# Nanobody edits against tyrosine phenol-lyase

Target, bacterial tyrosine phenol-lyase: MFLDARRFCPHLKQEEDFPAQALAAAIYVECGVRTMERGIISAGRDIKTGENHHPKLETVRITIPRRVYTYTHMDLVADGIIHLFKHKQDIKGLRFVYEPKQLRFFTARFEQK

Starting nanobody, numbered sequentially along its chain: QVQLVESGGGLVQTGDSLRLSCAASGRTDGVFLMGWFRQAPGKERELVAAIALDSGRLYYADFAKGRFTISRDNAKNMLYLRMSSLKPEDTAVYYCAAFAFLPEGGSTVLYLYWGQGTQVTVSS

Modelled complex:
Amino acid sequence: MFLDARRFCPHLKQEEDFPAQALAAAIYVECGVRTMERGIISAGRDIKTGENHHPKLETVRITIPRRVYTYTHMDLVADGIIHLFKHKQDIKGLRFVYEPKQLRFFTARFEQK
Amino acid sequence: QVQLVESGGGLVQTGDSLRLSCAASGRTDGVFLMGWFRQAPGKERELVAAIALDSGRLYYADFAKGRFTISRDNAKNMLYLRMSSLKPEDTAVYYCAAFAFLPEGGSTVLYLYWGQGTQVTVSS
Repeated sequence: MFLDARRFCPHLKQEEDFPAQALAAAIYVECGVRTMERGIISAGRDIKTGENHHPKLETVRITIPRRVYTYTHMDLVADGIIHLFKHKQDIKGLRFVYEPKQLRFFTARFEQK
Repeated sequence: QVQLVESGGGLVQTGDSLRLSCAASGRTDGVFLMGWFRQAPGKERELVAAIALDSGRLYYADFAKGRFTISRDNAKNMLYLRMSSLKPEDTAVYYCAAFAFLPEGGSTVLYLYWGQGTQVTVSS
């Protein structure tokens, strides 16, 4: 199970704002914890029509480095999560700065709206 | 998997107190943060209070400070929210939440679990 970005950021629209990617970026800024989007960006576009697929889930998966998290690190993560919840209305949608035709999940670039 | 079941909601009057309970079960050994959130009709879900399970660090929303107290009973896997001086604007569905780090294939994954919620209605 992953964080559900649609429930966390209901103000962000899947097609327009990329909620799981936006939440992933916000978590990294607040906590320094790298995460992976599992939603509209990673689902990609239909090869024939060029339209985004619309997966049912918009989730964020955390990929933690091999270093083991310590007690102090867990409080830092907790602080960051709480701060994000208090200011979740301030989490902005993203737009592509660069969208390659292939492998966009790994190579696309974004900016805040 | 973590399962959360809230109880203790109901209809009360302005000025009353109410205690919400949340029973946690399942794979709870990775849970590091638990909390209460609320959602009023037409509004977004918002933090009420949270507790970090290892350090005991407490977090409160501004509207909750001085009126609400979060606590837990580790032995029973129970989380509590004592609400006092209740106001009509506290009317909402209250959700228990748990944040857990669990291992999956060489990674550690952050999970957020929600209960089904318990209704609190405060009449004037």

All structures and binding outcomes here were predicted by computation, and none was measured.

Variant 1. With Asp54 changed to Glu in CDR2, the binder was predicted to bind about equally well. The edit lengthened the side chain and kept its charge. Neither version could be placed reliably on the target, so there were no contacts to compare, and the starting design remained the parent sequence.

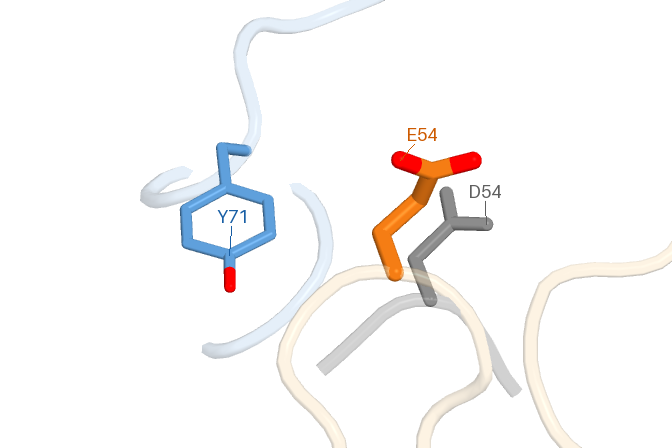
Asp54 to Glu with target Tyr71, showing the old side chain in gray, the new one in orange and the target in blue. Here and below, any dashes link polar atoms that lie close in one sampled model; some don't hold up in repeat predictions, and the text doesn't count them.

Variant 2. Leu112 to Glu, placed in CDR3 of the parent sequence, appeared highly favorable to predicted binding and was carried forward. The binder now took a defined position, in which Glu112 formed a salt bridge with target Arg7, lay against target Leu3 and shared a backbone hydrogen bond with target Met1. Glutamate seemed to offer one way of fitting the target's N-terminal segment, despite the like charge of target Asp4 nearby.

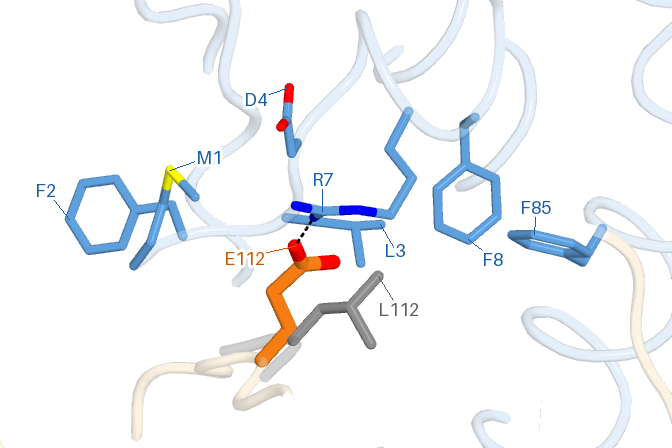
Leu112 to Glu, with target Met1, Leu3, Asp4 and Arg7.

Variant 3. The Glu112 to Asp variant was modelled as engaging the target far less strongly than the parent sequence did, and was dropped. Asp112 still touched target Leu3 but lost the bonds to target Met1 and Arg7. Binder Arg45, Phe99 and Phe101 also lost packing. Since the charge was unchanged, the shorter side chain probably fitted this site poorly.

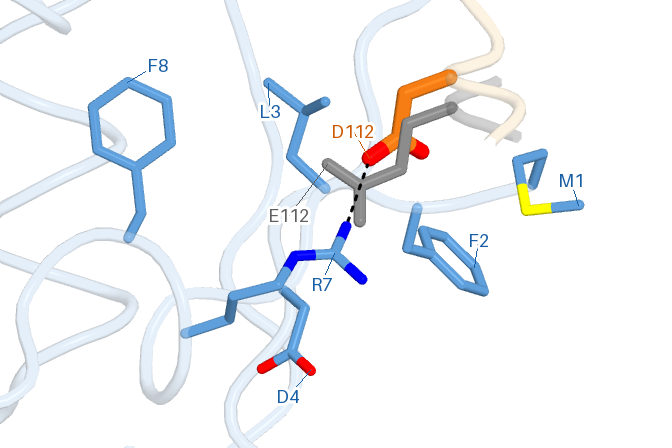
Glu112 to Asp, with target Met1, Leu3, Asp4 and Arg7.

Variant 4. Against the target, Ser107 to Asp in CDR3 made for a better predicted binder and joined the parent sequence. Serine had only grazed target Thr63, Ile64 and Arg66, whereas aspartate settled against Thr63. Binder Gly105 and Gly106 gained hydrogen bonds from their backbones to target Arg66. Asp107 formed no salt bridge, so it may have helped by shaping the loop along the target's strand.

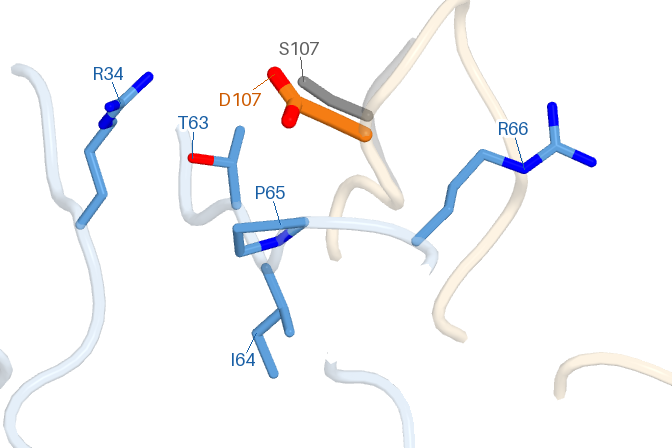
Ser107 to Asp, with target Thr63, Ile64 and Arg66.

Variant 5. For Tyr111 to Phe in CDR3, the predicted outcome was essentially no change in affinity, and tyrosine stayed. Both rings rested on target Met1 and Phe2, suggesting that the hydroxyl contributed little. Gains elsewhere, including a salt bridge from binder Asp107 to target Arg61, came alongside lost packing at target Ile81 and Arg66.

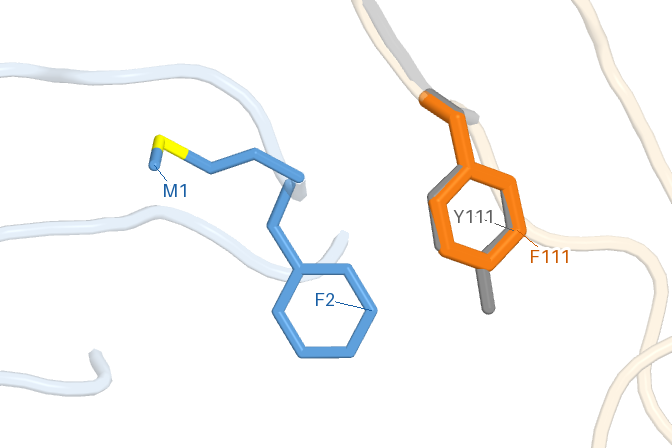
Tyr111 to Phe, with target Met1 and Phe2.

Variant 6. When Tyr111 to Arg and Glu112 to Asp were made together, the binder was predicted to bind worse, and neither was kept. Arg111 found no stable partner where the ring had covered target Met1 and Phe2. Asp112 hydrogen-bonded to the backbone of those residues and touched Phe2, but lacked the salt bridge to target Arg7. Aspartate alone had already hurt an earlier parent sequence, so the loss could not be assigned to arginine.

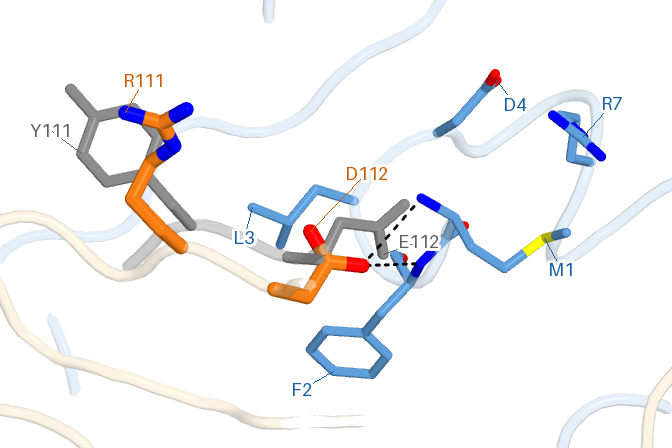
Tyr111 to Arg and Glu112 to Asp, with target Met1, Phe2 and Arg7.

Variant 7. Ala52 to Arg in CDR2 and Glu112 to Tyr, placed in the parent sequence, seemed very unfavorable to predicted binding and were discarded. Ala52 had lightly brushed target Asp75 and Ala78, and Glu112 had held the target's N-terminal segment. The variant had no dependable binding position. Either larger side chain might have crowded the interface, but their effects were not separated.

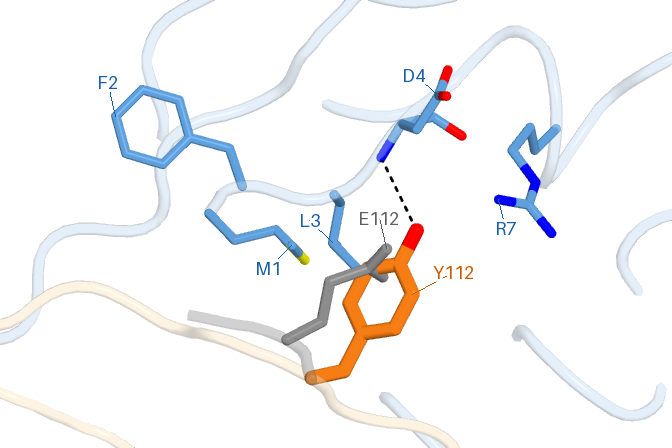
Glu112 to Tyr, with target Met1, Leu3, Asp4 and Arg7.

Variant 8. The Leu110 to His variant was predicted to engage the target much less strongly than the parent sequence did, so leucine stayed. Both CDR3 residues paired backbones with target Ile62 and packed against it. However, binder Phe99 exchanged target Leu3 and Ile81 for Phe85, and binder Arg45 lost its packing on target Arg7. A polar ring probably suited this hydrophobic patch less well and disturbed its neighbours.

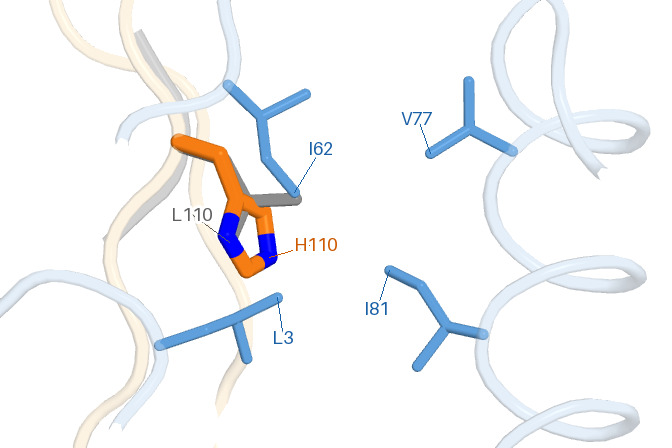
Leu110 to His, with target Leu3, Ile62, Val77 and Ile81.

Variant 9. Leu33 to Gln in CDR1 made for a far worse binder in the prediction and was not retained. Leucine had nestled against Ala78, Ile81 and Ile82 on the target's helical face, but with glutamine no reliable complex emerged. Those nonpolar side chains offer an amide no hydrogen-bond partners, which likely explained the loss.

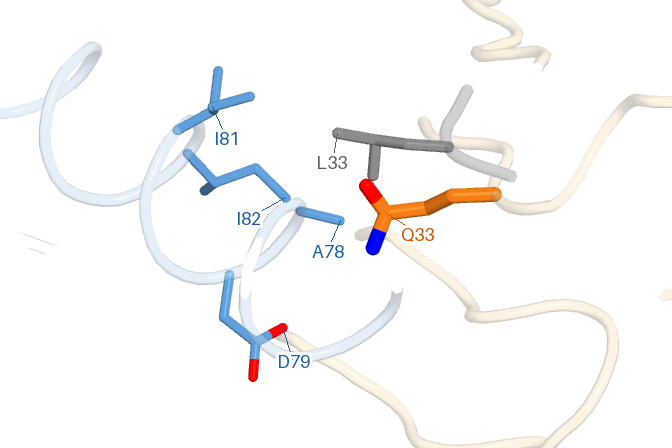
Leu33 to Gln, with target Ala78, Ile81 and Ile82.

Variant 10. For Ala50 to Trp in CDR2, the predicted outcome was a large loss of affinity, and alanine remained. Both residues contacted target Ile82, yet binder Phe32, Leu33 and Glu44 lost packing against target Met74, Ile81 and Lys88, respectively. Such scattered losses suggested that the bulky indole shifted the binder along the helical face.

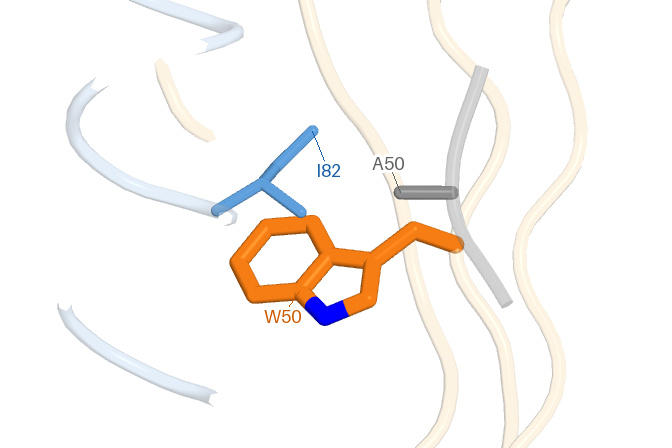
Ala50 to Trp, with target Ile82.

Variant 11. With Glu112 changed to His, the binder was expected to bind far worse, and the edit was dropped. Histidine kept the backbone bond to target Met1 and the contact with target Leu3, and added a hydrogen bond to the backbone of target Phe2. The salt bridge to target Arg7 disappeared, as did some packing by binder Phe32, Arg45 and Phe99. The ring's new contacts apparently did not make up for a poorer overall fit.

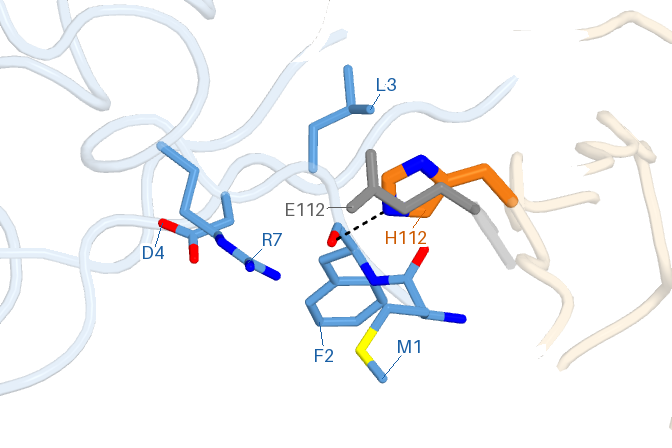
Glu112 to His, with target Met1, Phe2, Leu3 and Arg7.

Variant 12. Phe101 to Met and Gly105 to Pro, both in CDR3, appeared strongly unfavorable to modelled binding and were left out. Phenylalanine had spanned target Ile62, Ile64, Met74 and Val77, while methionine reached only Ile64 and Met74. Pro105 lost glycine's backbone hydrogen bond to target Arg66, and binder Pro103 and Gly106 also let go of that residue. Reduced hydrophobic coverage, a constrained loop or both could have been responsible.

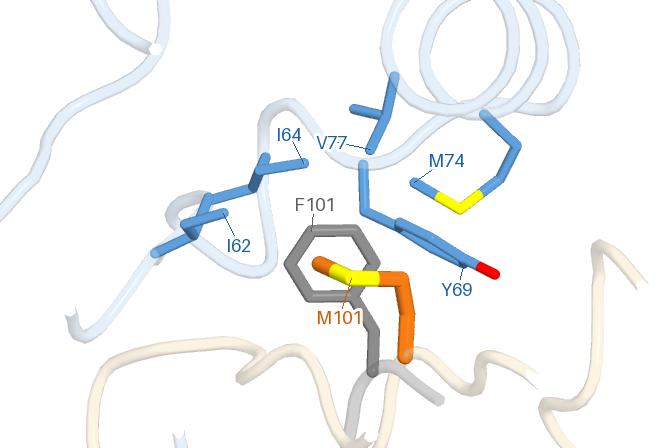
Phe101 to Met, with target Ile62, Ile64, Met74 and Val77.

Variant 13. The Glu112 to Pro variant was computed to engage the target about as strongly as the parent sequence did, and glutamate stayed. Proline gave up the bonds to target Met1 and Arg7 and lay against target Phe2 and Leu3. Binder Arg45 and Phe99 gained contacts with target Met1 and Phe2, respectively. New packing and relief from the charge of target Asp4 may have compensated, and the salt bridge was evidently not essential.

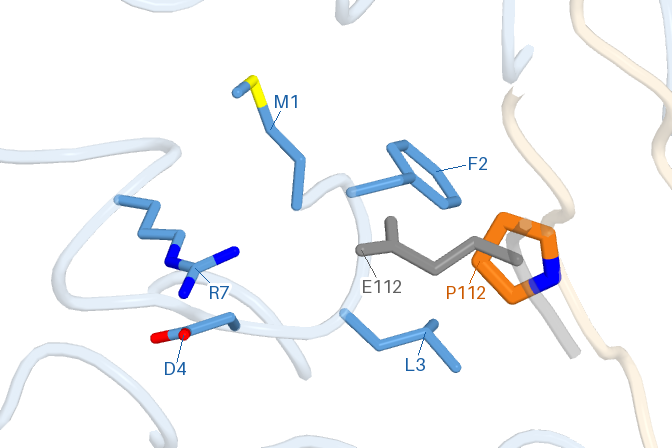
Glu112 to Pro, with target Phe2, Leu3, Asp4 and Arg7.

Variant 14. Against the target, Asp107 to Gly made for a much worse predicted binder, so aspartate was retained. Glycine lost the contact with target Thr63 and only skimmed target Ile64, Pro65 and Arg66. Binder Glu104 lost its salt bridge to target Arg61, and binder Pro103 came away from target Arg66. Added flexibility probably loosened the loop, consistent with a shaping role for aspartate.

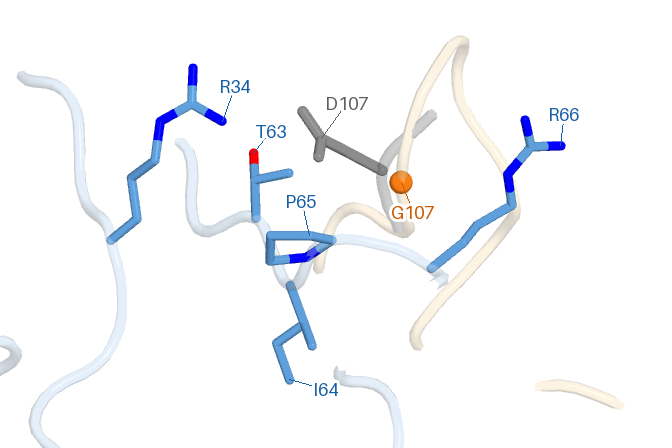
Asp107 to Gly, with target Thr63, Ile64, Pro65 and Arg66.

Variant 15. For Ser55 to Asn in CDR2 with Gly106 to Asp in CDR3, the predicted outcome was a gain of affinity, and both entered the parent sequence. Asn55 kept serine's hydrogen bond to target Asp75, and Asp106 kept glycine's backbone pairing with target Arg66. Binder Asp54 moved near the like-charged target Asp75, and some packing on target Met74 and Ile81 was lost. These contacts did not explain the gain, and neither edit could be credited alone.

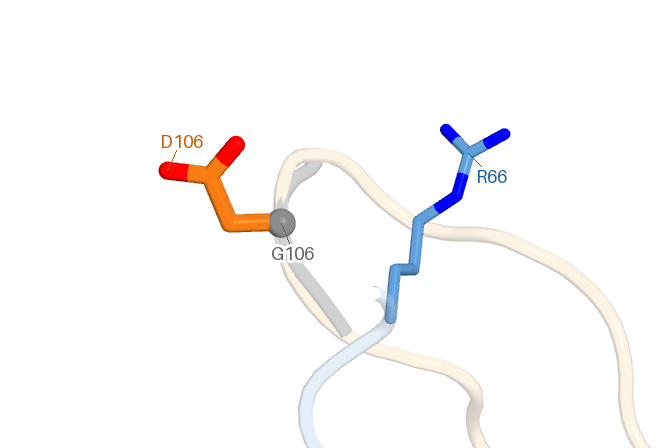
Gly106 to Asp, with target Arg66.

Variant 16. When Asp107 to Phe and Glu112 to Leu were combined, the binder was predicted to bind far worse, and both were discarded. The acidic residues had contacted target Thr63 and the target's N-terminal segment, whereas the hydrophobic pair gave no trustworthy placement. Leu112 had also been present in the unplaced starting design, making it a plausible cause, though the part played by Phe107 remained unknown.

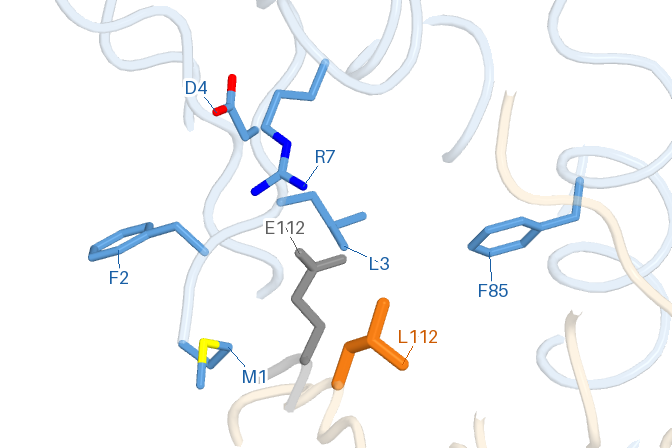
Glu112 to Leu, with target Met1, Leu3, Asp4 and Arg7.

Variant 17. Phe32 to Tyr in CDR1 and Phe99 to Ile in CDR3 seemed highly unfavorable to predicted binding and were not carried forward. Phe32 had covered target Met74, Val77 and Ala78, and Phe99 had bridged target Leu3 and Ile81. The variant could not be positioned with confidence. Adding a hydroxyl at one nonpolar patch or removing a ring from the other might have upset the fit.

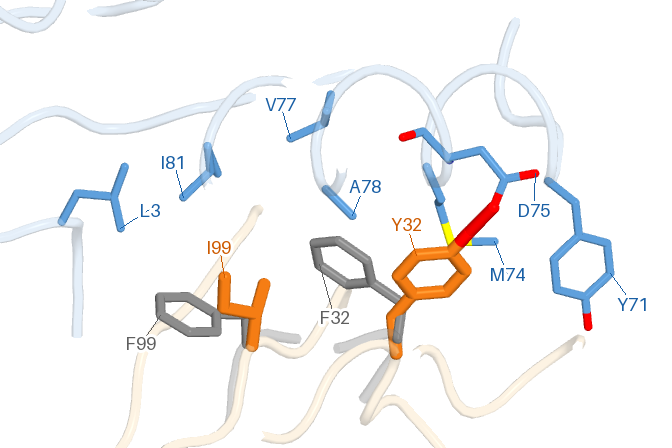
Phe32 to Tyr and Phe99 to Ile, with target Leu3, Met74, Val77, Ala78 and Ile81.

Variant 18. The variant with only Phe32 to Tyr was predicted to engage the target far less strongly than the parent sequence did, and was dropped. Tyrosine kept target Met74 and Ala78 but lost Val77. Binder Phe99 left target Ile81, and binder Phe101 traded target Tyr69 for Met74. The hydroxyl alone was thus enough for a large loss, probably because this hydrophobic surface accommodated it poorly.

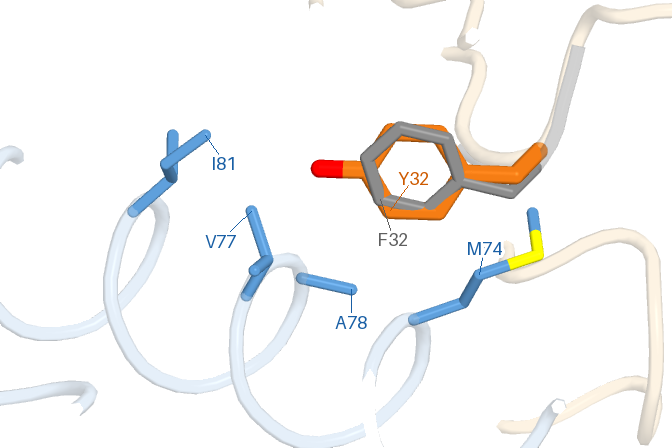
Phe32 to Tyr, with target Met74, Val77, Ala78 and Ile81.

The best design carried Ser55 to Asn, Gly106 to Asp, Ser107 to Asp and Leu112 to Glu. It had a confidently modelled interface and was predicted to bind far better than the starting nanobody.

Final sequence: QVQLVESGGGLVQTGDSLRLSCAASGRTDGVFLMGWFRQAPGKERELVAAIALDNGRLYYADFAKGRFTISRDNAKNMLYLRMSSLKPEDTAVYYCAAFAFLPEGDDTVLYEYWGQGTQVTVSS

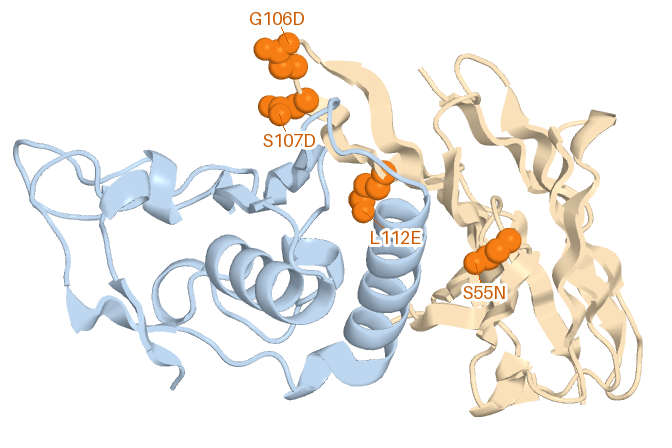
The final complex, with the target in pale blue, the binder in pale orange and side chains that differ from the start as orange spheres.

Overall, the predictions favored closely fitted nonpolar side chains against the target's helical face from Met74 to Phe85 and the neighbouring Leu3, Ile62 and Ile64. Binder Phe32, Leu33, Leu110 and the small Ala50 were each supported by single edits, while Phe99 and Phe101 were changed only in pairs. Polar contacts accompanied this core, from binder Asn55 to target Asp75 and from the untested binder Arg57 and Glu44 to target Asp79 and Lys88.

They also favored a CDR3 whose backbone paired with target Ile62, Ile64 and Arg66, with aspartate at binder position 107 and, as a pair, Asp106 and Asn55 of CDR2. At the target's N terminus, binder position 111 accepted tyrosine or phenylalanine, and position 112 did best with glutamate or proline and poorly with leucine, aspartate or histidine. The other changes to avoid were polar groups at binder positions 32, 33 and 110, a bulky ring at 50 and glycine at 107.